Designing a minibinder against a HicA family toxin

The target is a type II toxin-antitoxin system HicA family toxin from Aphanothecaceae.

Target sequence: MNYPKIRYRELEKVILSLNFISLSTEGTQKVFEHPSGALIILPDYSENQEVSPTHIAAIARILDEFNIMNKLDFETFLENSLSFSTK

Starting binder sequence: SKNPNRIAMGFLVKVLDKNGKDLDKEAEVSIFILKDRKLAAAQAAVDEDHTLSVMAEYDADADTKLKGVEKDGLSLDVIIDKNGKVDIKVKLN

Modelled complex:
Amino acid sequence: MNYPKIRYRELEKVILSLNFISLSTEGTQKVFEHPSGALIILPDYSENQEVSPTHIAAIARILDEFNIMNKLDFETFLENSLSFSTK
Amino acid sequence: SKNPNRIAMGFLVKVLDKNGKDLDKEAEVSIFILKDRKLAAAQAAVDEDHTLSVMAEYDADADTKLKGVEKDGLSLDVIIDKNGKVDIKVKLN
């Protein structure tokens, strides 16, 4: 998969648009939970920080595993979300 | 705001082969404990091709064990003791 470069604030919007909610936690990680029980756990990125492609790939596997969105659709969804945001 | 029932930790862990030899790589391992729902989760990420996620029931009075194995050769073993001490092993074949 060839995921686009994405900043944390953009990725966060995408995650929330897929019906995840942000959980407040003790510790250093950002946590999002989906009604299916899927969890996305990320380092404490700043809003403008570029997200590691490794974390994008991990998210894609989680979405696919929990039947939220398959990997190909996620790649397209990210590209579309970024094209709209950059304009 | 912080919630003491929800603990999220990050670690950098050396990646080993099946024989315990250091592969000169690190994995990012994230651990999440949701105490009021008795849930623990662990996620390991080595690179775009080697990621893994696993969940188990959290036990505040004993060790909680999380084990995951992926078909691409990545495995993760996590032990969380009742005091919150974490032992993590990541292997890649």

All structures and effects on binding described here were computed, not measured.

The first design changed binder asparagine 3 to aspartate and arginine 6 to glutamine. Asn3 had grazed target residues 24 to 26, while Arg6 lay against the target's Leu23 and Thr25 and paired backbones with Glu26. The substitutions were predicted to be advantageous and were kept. Asp3 made no lasting contact, but Gln6 preserved the pairing and added a hydrogen bond to the backbone of target Ser24, which may have helped.

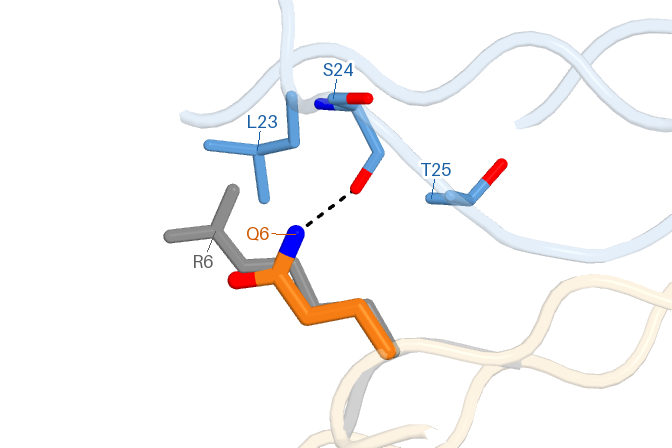
Arginine 6 to glutamine near target Leu23, Ser24 and Thr25, with the old side chain gray, the new one orange and the target blue. In every panel, a dashed line is a polar contact in that particular model; only those that persist from model to model count as bonds in the text.

Next came isoleucine 7 to asparagine, glutamate 28 to threonine and threonine 51 to tyrosine. The old residues had respectively brushed the target's Glu26, hydrogen-bonded to His55 and rested on Ala58. This was a far poorer predicted binder than the best design so far. Asn7 leaned on Glu26, Thr28 still bonded to His55, and Tyr51 spread onto target Arg61 and Ile62. Binder Glu70 lost its salt bridge to Arg61, perhaps disturbed by the ring.

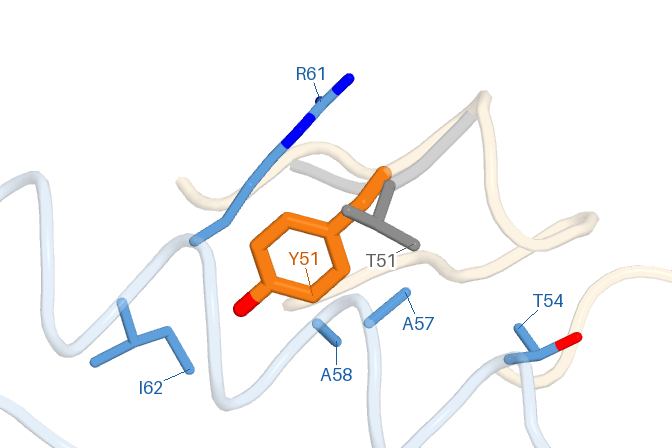
Threonine 51 to tyrosine beside target Ala58, Arg61 and Ile62.

Glutamine 43 to isoleucine was combined with valine 69 to threonine. In the binder's third strand, Gln43 had hydrogen-bonded to the backbone of target Leu39 and Ile41; Val69 had no regular partner. The pair was predicted to be very damaging. Ile43 touched the target's Ile41 and Ile62, but a hydrocarbon side chain cannot replace an amide's hydrogen bonds, a likely cost.

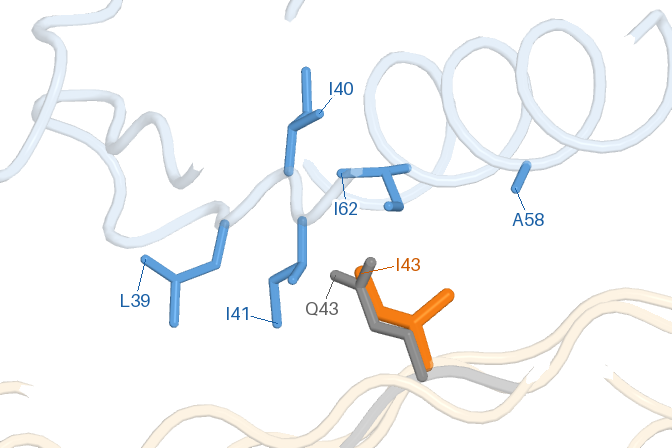
Glutamine 43 to isoleucine among target Leu39, Ile41 and Ile62.

Another design changed phenylalanine 32 to tyrosine and threonine 51 to isoleucine. Phe32 had covered the target's Leu23, Thr25, Val31, Leu39 and Ile41, and Thr51 sat on Ala58. Predicted binding was much poorer. Ile51 gained contact with target Ala57 and Arg61, but Tyr32 left Leu23 and Ile41, and the side-chain hydrogen bonds of binder Gln6 and Gln43 disappeared. The added hydroxyl may fit badly on this largely nonpolar patch.

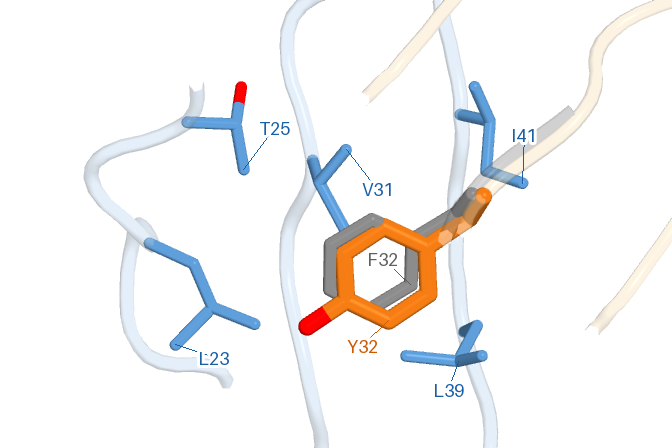
Phenylalanine 32 to tyrosine against target Leu23, Thr25, Val31, Leu39 and Ile41.

Serine 30 to threonine was tried with leucine 52 to tyrosine. Ser30 had hydrogen-bonded to target Gln29 and touched Ile41, while Leu52 did not engage the target. These substitutions were predicted to be severely damaging, and no reliable complex emerged. An extra methyl group might crowd position 30, though Tyr52 could equally have upset the binder's fold.

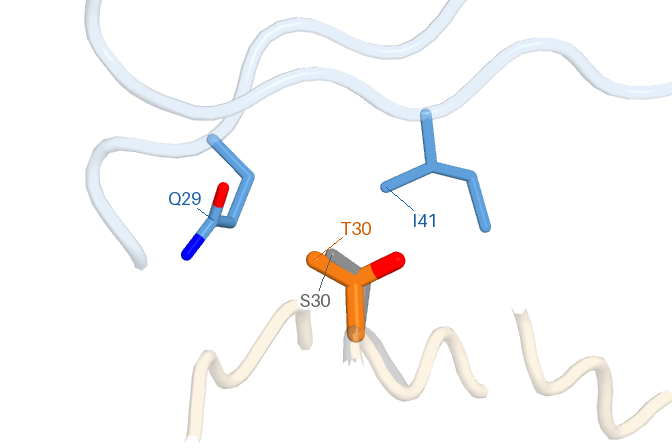
Serine 30 to threonine beside target Gln29 and Ile41.

The following design changed alanine 8 to lysine, glutamine 43 to leucine and serine 53 to threonine. Ala8, in the first strand, had nestled against target Thr25 and Gln29 and paired backbones with Glu26 and Thr28. Gln43 bonded to the target's strand, and Ser53 skimmed its Ile62. The result was a far poorer predicted binder, with no trustworthy placement. Crowding at position 8 and lost hydrogen bonds at 43 are both plausible causes.

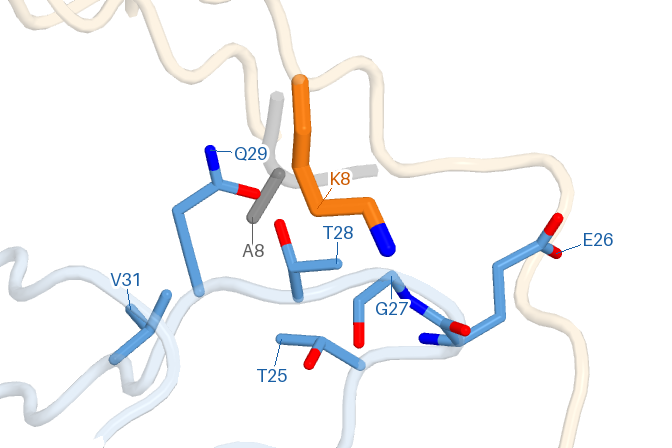
Alanine 8 to lysine near target residues Thr25 to Gln29 and Val31.

Alanine 8 to asparagine, methionine 9 to asparagine and glutamine 43 to phenylalanine were then made together. Ala8 and Gln43 had held the target's backbone, whereas Met9 only brushed its Thr28 and Gln29. The set was predicted to be highly damaging. The binding arrangement was too uncertain to read, but the same two backbone-gripping sites had again been altered.

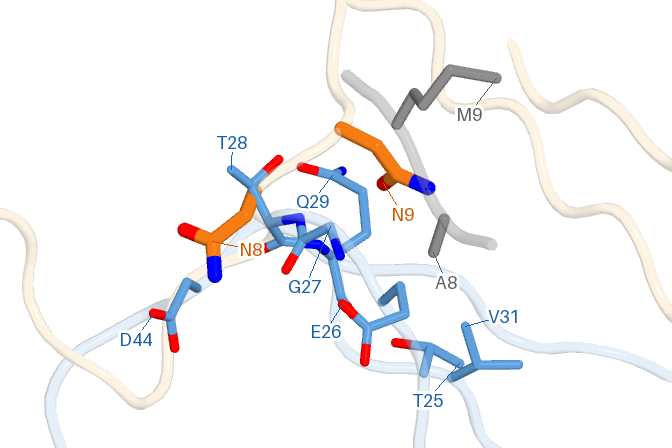
Alanine 8 to asparagine and methionine 9 to asparagine, overlaid on the earlier pose near target Glu26, Thr28 and Gln29.

The next substitutions were aspartate 3 to asparagine, leucine 34 to aspartate and glutamate 57 to proline. None of the old residues had consistently touched the target. This better predicted binder became the best design so far. The restored Asn3 paired backbones with target Ser24, and binder Ser1 and Lys2 settled onto the same loop, while Gln6 lost its Ser24 bond. Asp34 and Pro57 made no stable contacts. Since position 3 had now changed in both directions in improved designs, its identity may matter little.

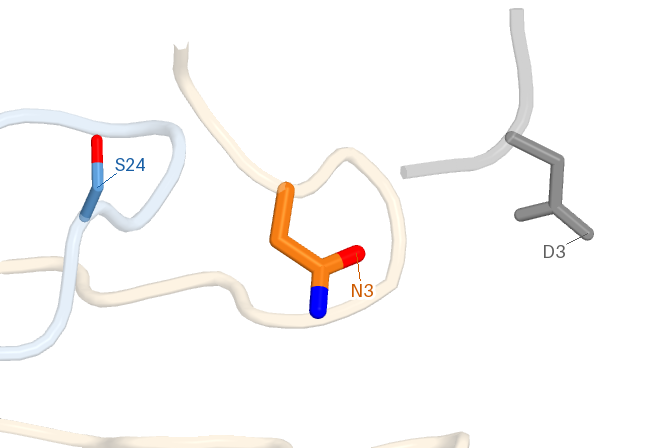
Aspartate 3 to asparagine beside target Ser24, with the old binder overlaid on the new pose.

Glutamine 6 to leucine was paired with alanine 8 to leucine. Both old residues had formed backbone hydrogen bonds with target Glu26, and Ala8 also with Thr28. The predicted effect was very damaging. Leu6 touched the target's Leu23 and Thr25, and Leu8 reached Val31 and Ile41, but those backbone bonds vanished. The extra bulk probably pushed the strand away from the target loop.

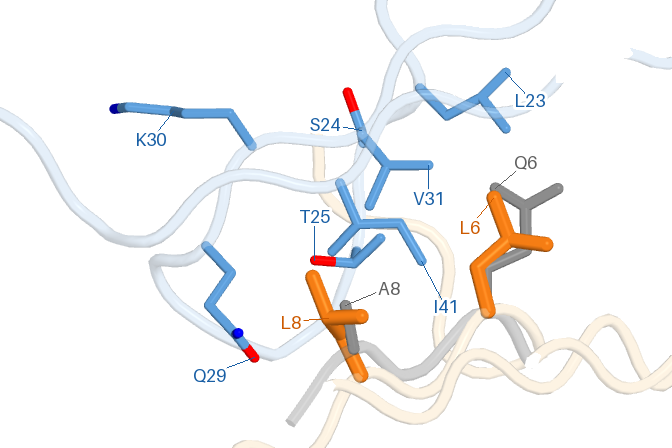
Glutamine 6 to leucine and alanine 8 to leucine near target Leu23, Thr25, Gln29, Val31 and Ile41.

A further design changed methionine 9 to serine, arginine 37 to asparagine and glutamate 48 to valine. Met9 had skimmed target Thr28 and Gln29, Arg37 formed a salt bridge with Glu33, and Glu48 lay on Pro53 and Ala57. It was a much poorer predicted binder. Ser9 and Val48 kept similar contacts, but neutral Asn37 lost the salt bridge and the binder's first two residues let go. Either loss could have contributed.

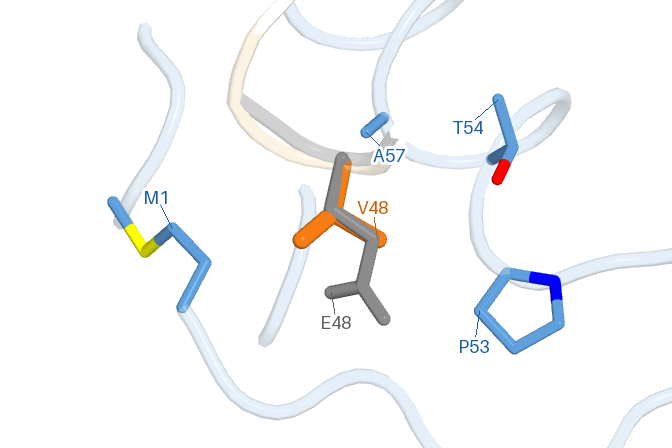
Glutamate 48 to valine near target Pro53, Thr54 and Ala57.

Proline 4 to asparagine accompanied glutamine 43 to tyrosine. Pro4 had lightly touched target Glu26, and Gln43 bridged the backbone of Leu39 and Ile41. This combination was predicted to be strongly damaging. The binder shifted pose, Asn4 lost contact, and Tyr43 bonded to Ile41 but not Leu39 while reaching target His55 and Ala58. A hydroxyl apparently cannot reproduce the amide's grip.

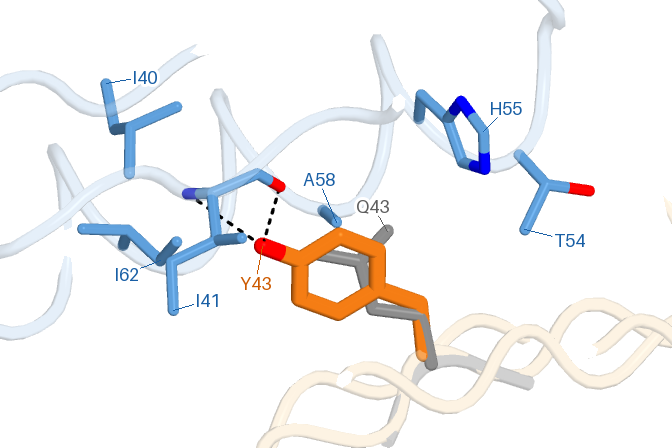
Glutamine 43 to tyrosine near target Ile41, His55 and Ala58, with the old binder overlaid on the new pose.

Proline 4 to tyrosine was then tried with alanine 8 to valine. Pro4 had grazed the target's Glu26, and Ala8 paired backbones with Glu26 and Thr28. The design was a poorer predicted binder. Tyr4 rested on Glu26, and Val8 gained contact with target Gly27 and Val31 but lost the Thr28 bond. Even modest enlargement here seems to strain the pairing.

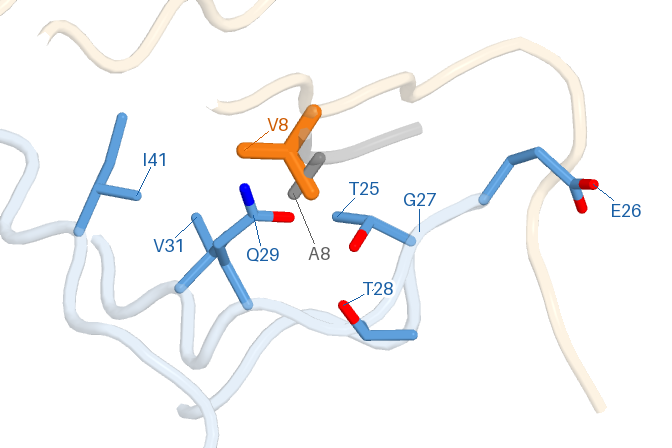
Alanine 8 to valine near target Glu26, Gly27, Thr28, Gln29 and Val31.

Then came alanine 41 to valine, glutamate 70 to isoleucine and aspartate 72 to tyrosine. Ala41 had brushed target Leu39. Both acids formed salt bridges with Arg61, though Glu70 also sat near the like-charged Glu65. The substitutions were predicted to be tolerated, with no clear gain, and were not kept. Both bridges disappeared while Val41 settled against Leu39. Better packing and relief from repulsion may have compensated, or the bridges may have contributed little.

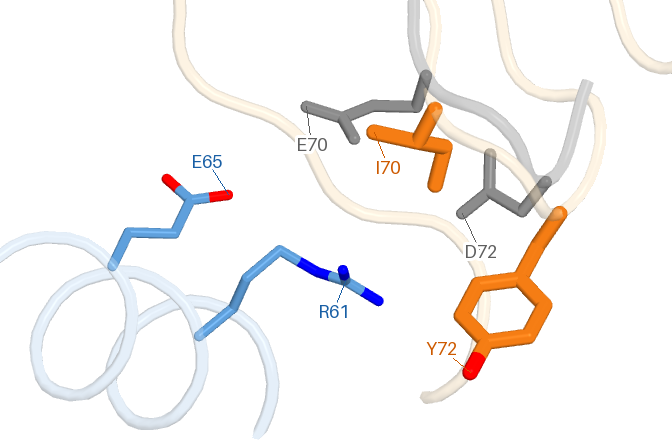
Glutamate 70 to isoleucine and aspartate 72 to tyrosine beside target Arg61 and Glu65.

Lysine 38 to proline and asparagine 83 to lysine altered loop positions that had no lasting contact with the target. The pair was predicted to be advantageous and was carried forward. Neither new residue engaged the target, so contacts do not explain the gain, although proline can stiffen a loop.

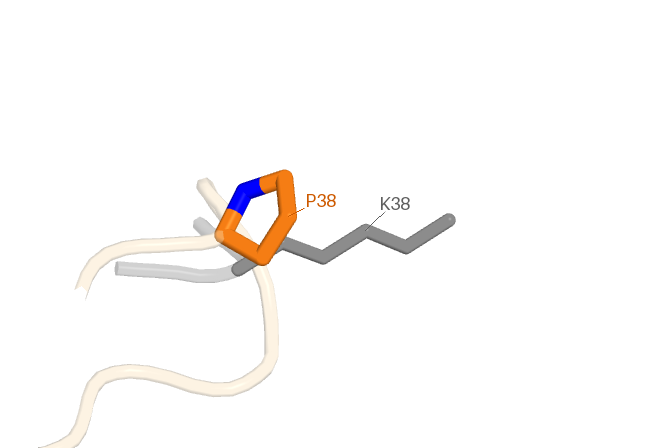
Lysine 38 to proline, with no target residue close enough to show.

Alanine 8 to lysine returned alongside phenylalanine 32 to threonine and glutamate 70 to lysine. The old residues had respectively paired with the target's loop, covered its nonpolar patch and attracted its Arg61. Predicted binding was far poorer, with no dependable pose. Crowding at position 8, loss of the aromatic ring and a positive charge facing Arg61 could each be responsible.

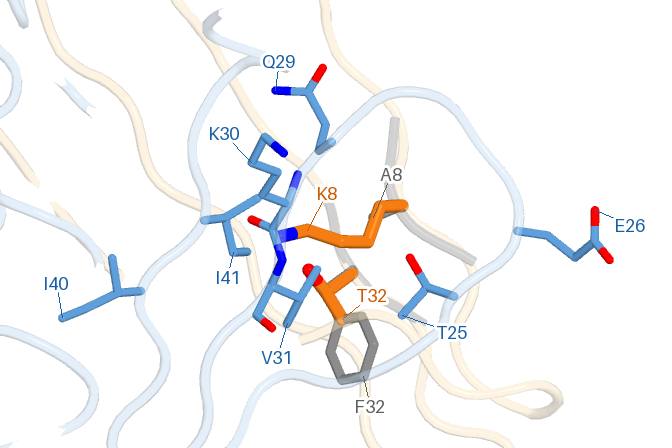
Alanine 8 to lysine and phenylalanine 32 to threonine, overlaid on the earlier pose near target Thr25, Gln29, Val31 and Ile41.

Proline 4 to methionine, glutamine 6 to asparagine and serine 30 to threonine were also combined. Pro4 had skimmed target Glu26, Gln6 paired with it and touched Thr25, and Ser30 hydrogen-bonded to Gln29. The prediction was very damaging. Met4 and Asn6 kept similar contacts, but Thr30 lost the Gln29 bond and the binder's N-terminus released target Ser24. Branching at position 30 may misalign the hydroxyl.

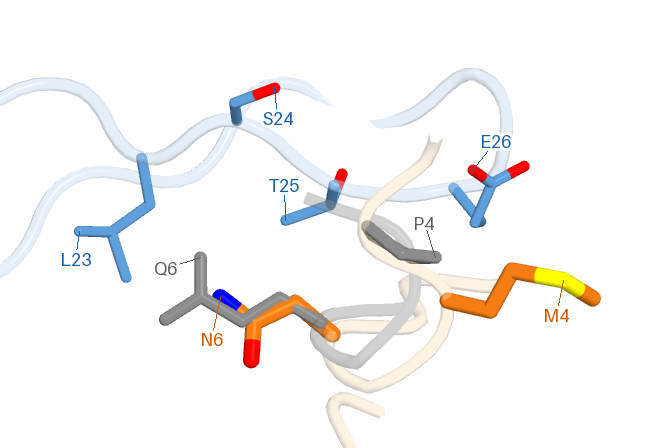
Glutamine 6 to asparagine and proline 4 to methionine beside target residues Leu23 to Glu26.

The best design overall was a far better predicted binder than the start, with a confidently modelled interface. It carried arginine 6 to glutamine, leucine 34 to aspartate, lysine 38 to proline, glutamate 57 to proline and asparagine 83 to lysine.

Final binder sequence: SKNPNQIAMGFLVKVLDKNGKDLDKEAEVSIFIDKDRPLAAAQAAVDEDHTLSVMAPYDADADTKLKGVEKDGLSLDVIIDKKGKVDIKVKLN

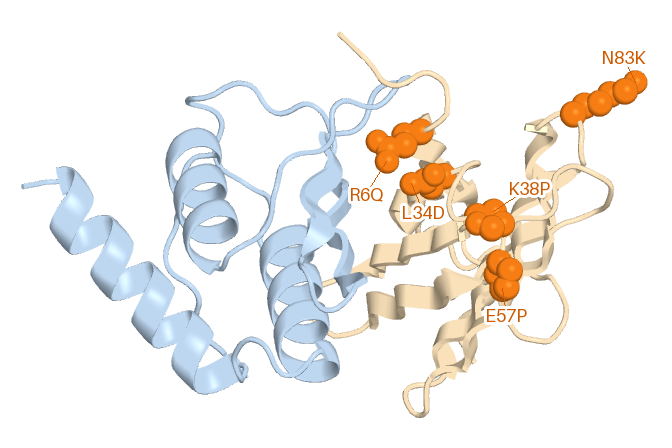
The final complex, with the target pale blue, the binder pale orange and side chains differing from the start as orange spheres.

No substitution was tested alone, so the lessons are inferences. The predictions favor a first binder strand paired with the target's Glu26 and Thr28, with glutamine at position 6 and a small alanine at 8. They favor Ser30 bonding to target Gln29, Phe32 covering the nonpolar patch around Val31 and Leu39, and the amide of Gln43 gripping the backbone of Leu39 and Ile41. A compact Thr51 against target Ala58 and a positive Arg37 facing Glu33 also appear worth keeping, while the acids facing Arg61 seem more replaceable. Much of the predicted gain came with substitutions outside the interface. Within it, the predictions argue against enlarging positions 8, 30 and 51, and against trading hydrogen bonds to the target's backbone for extra hydrophobic contact.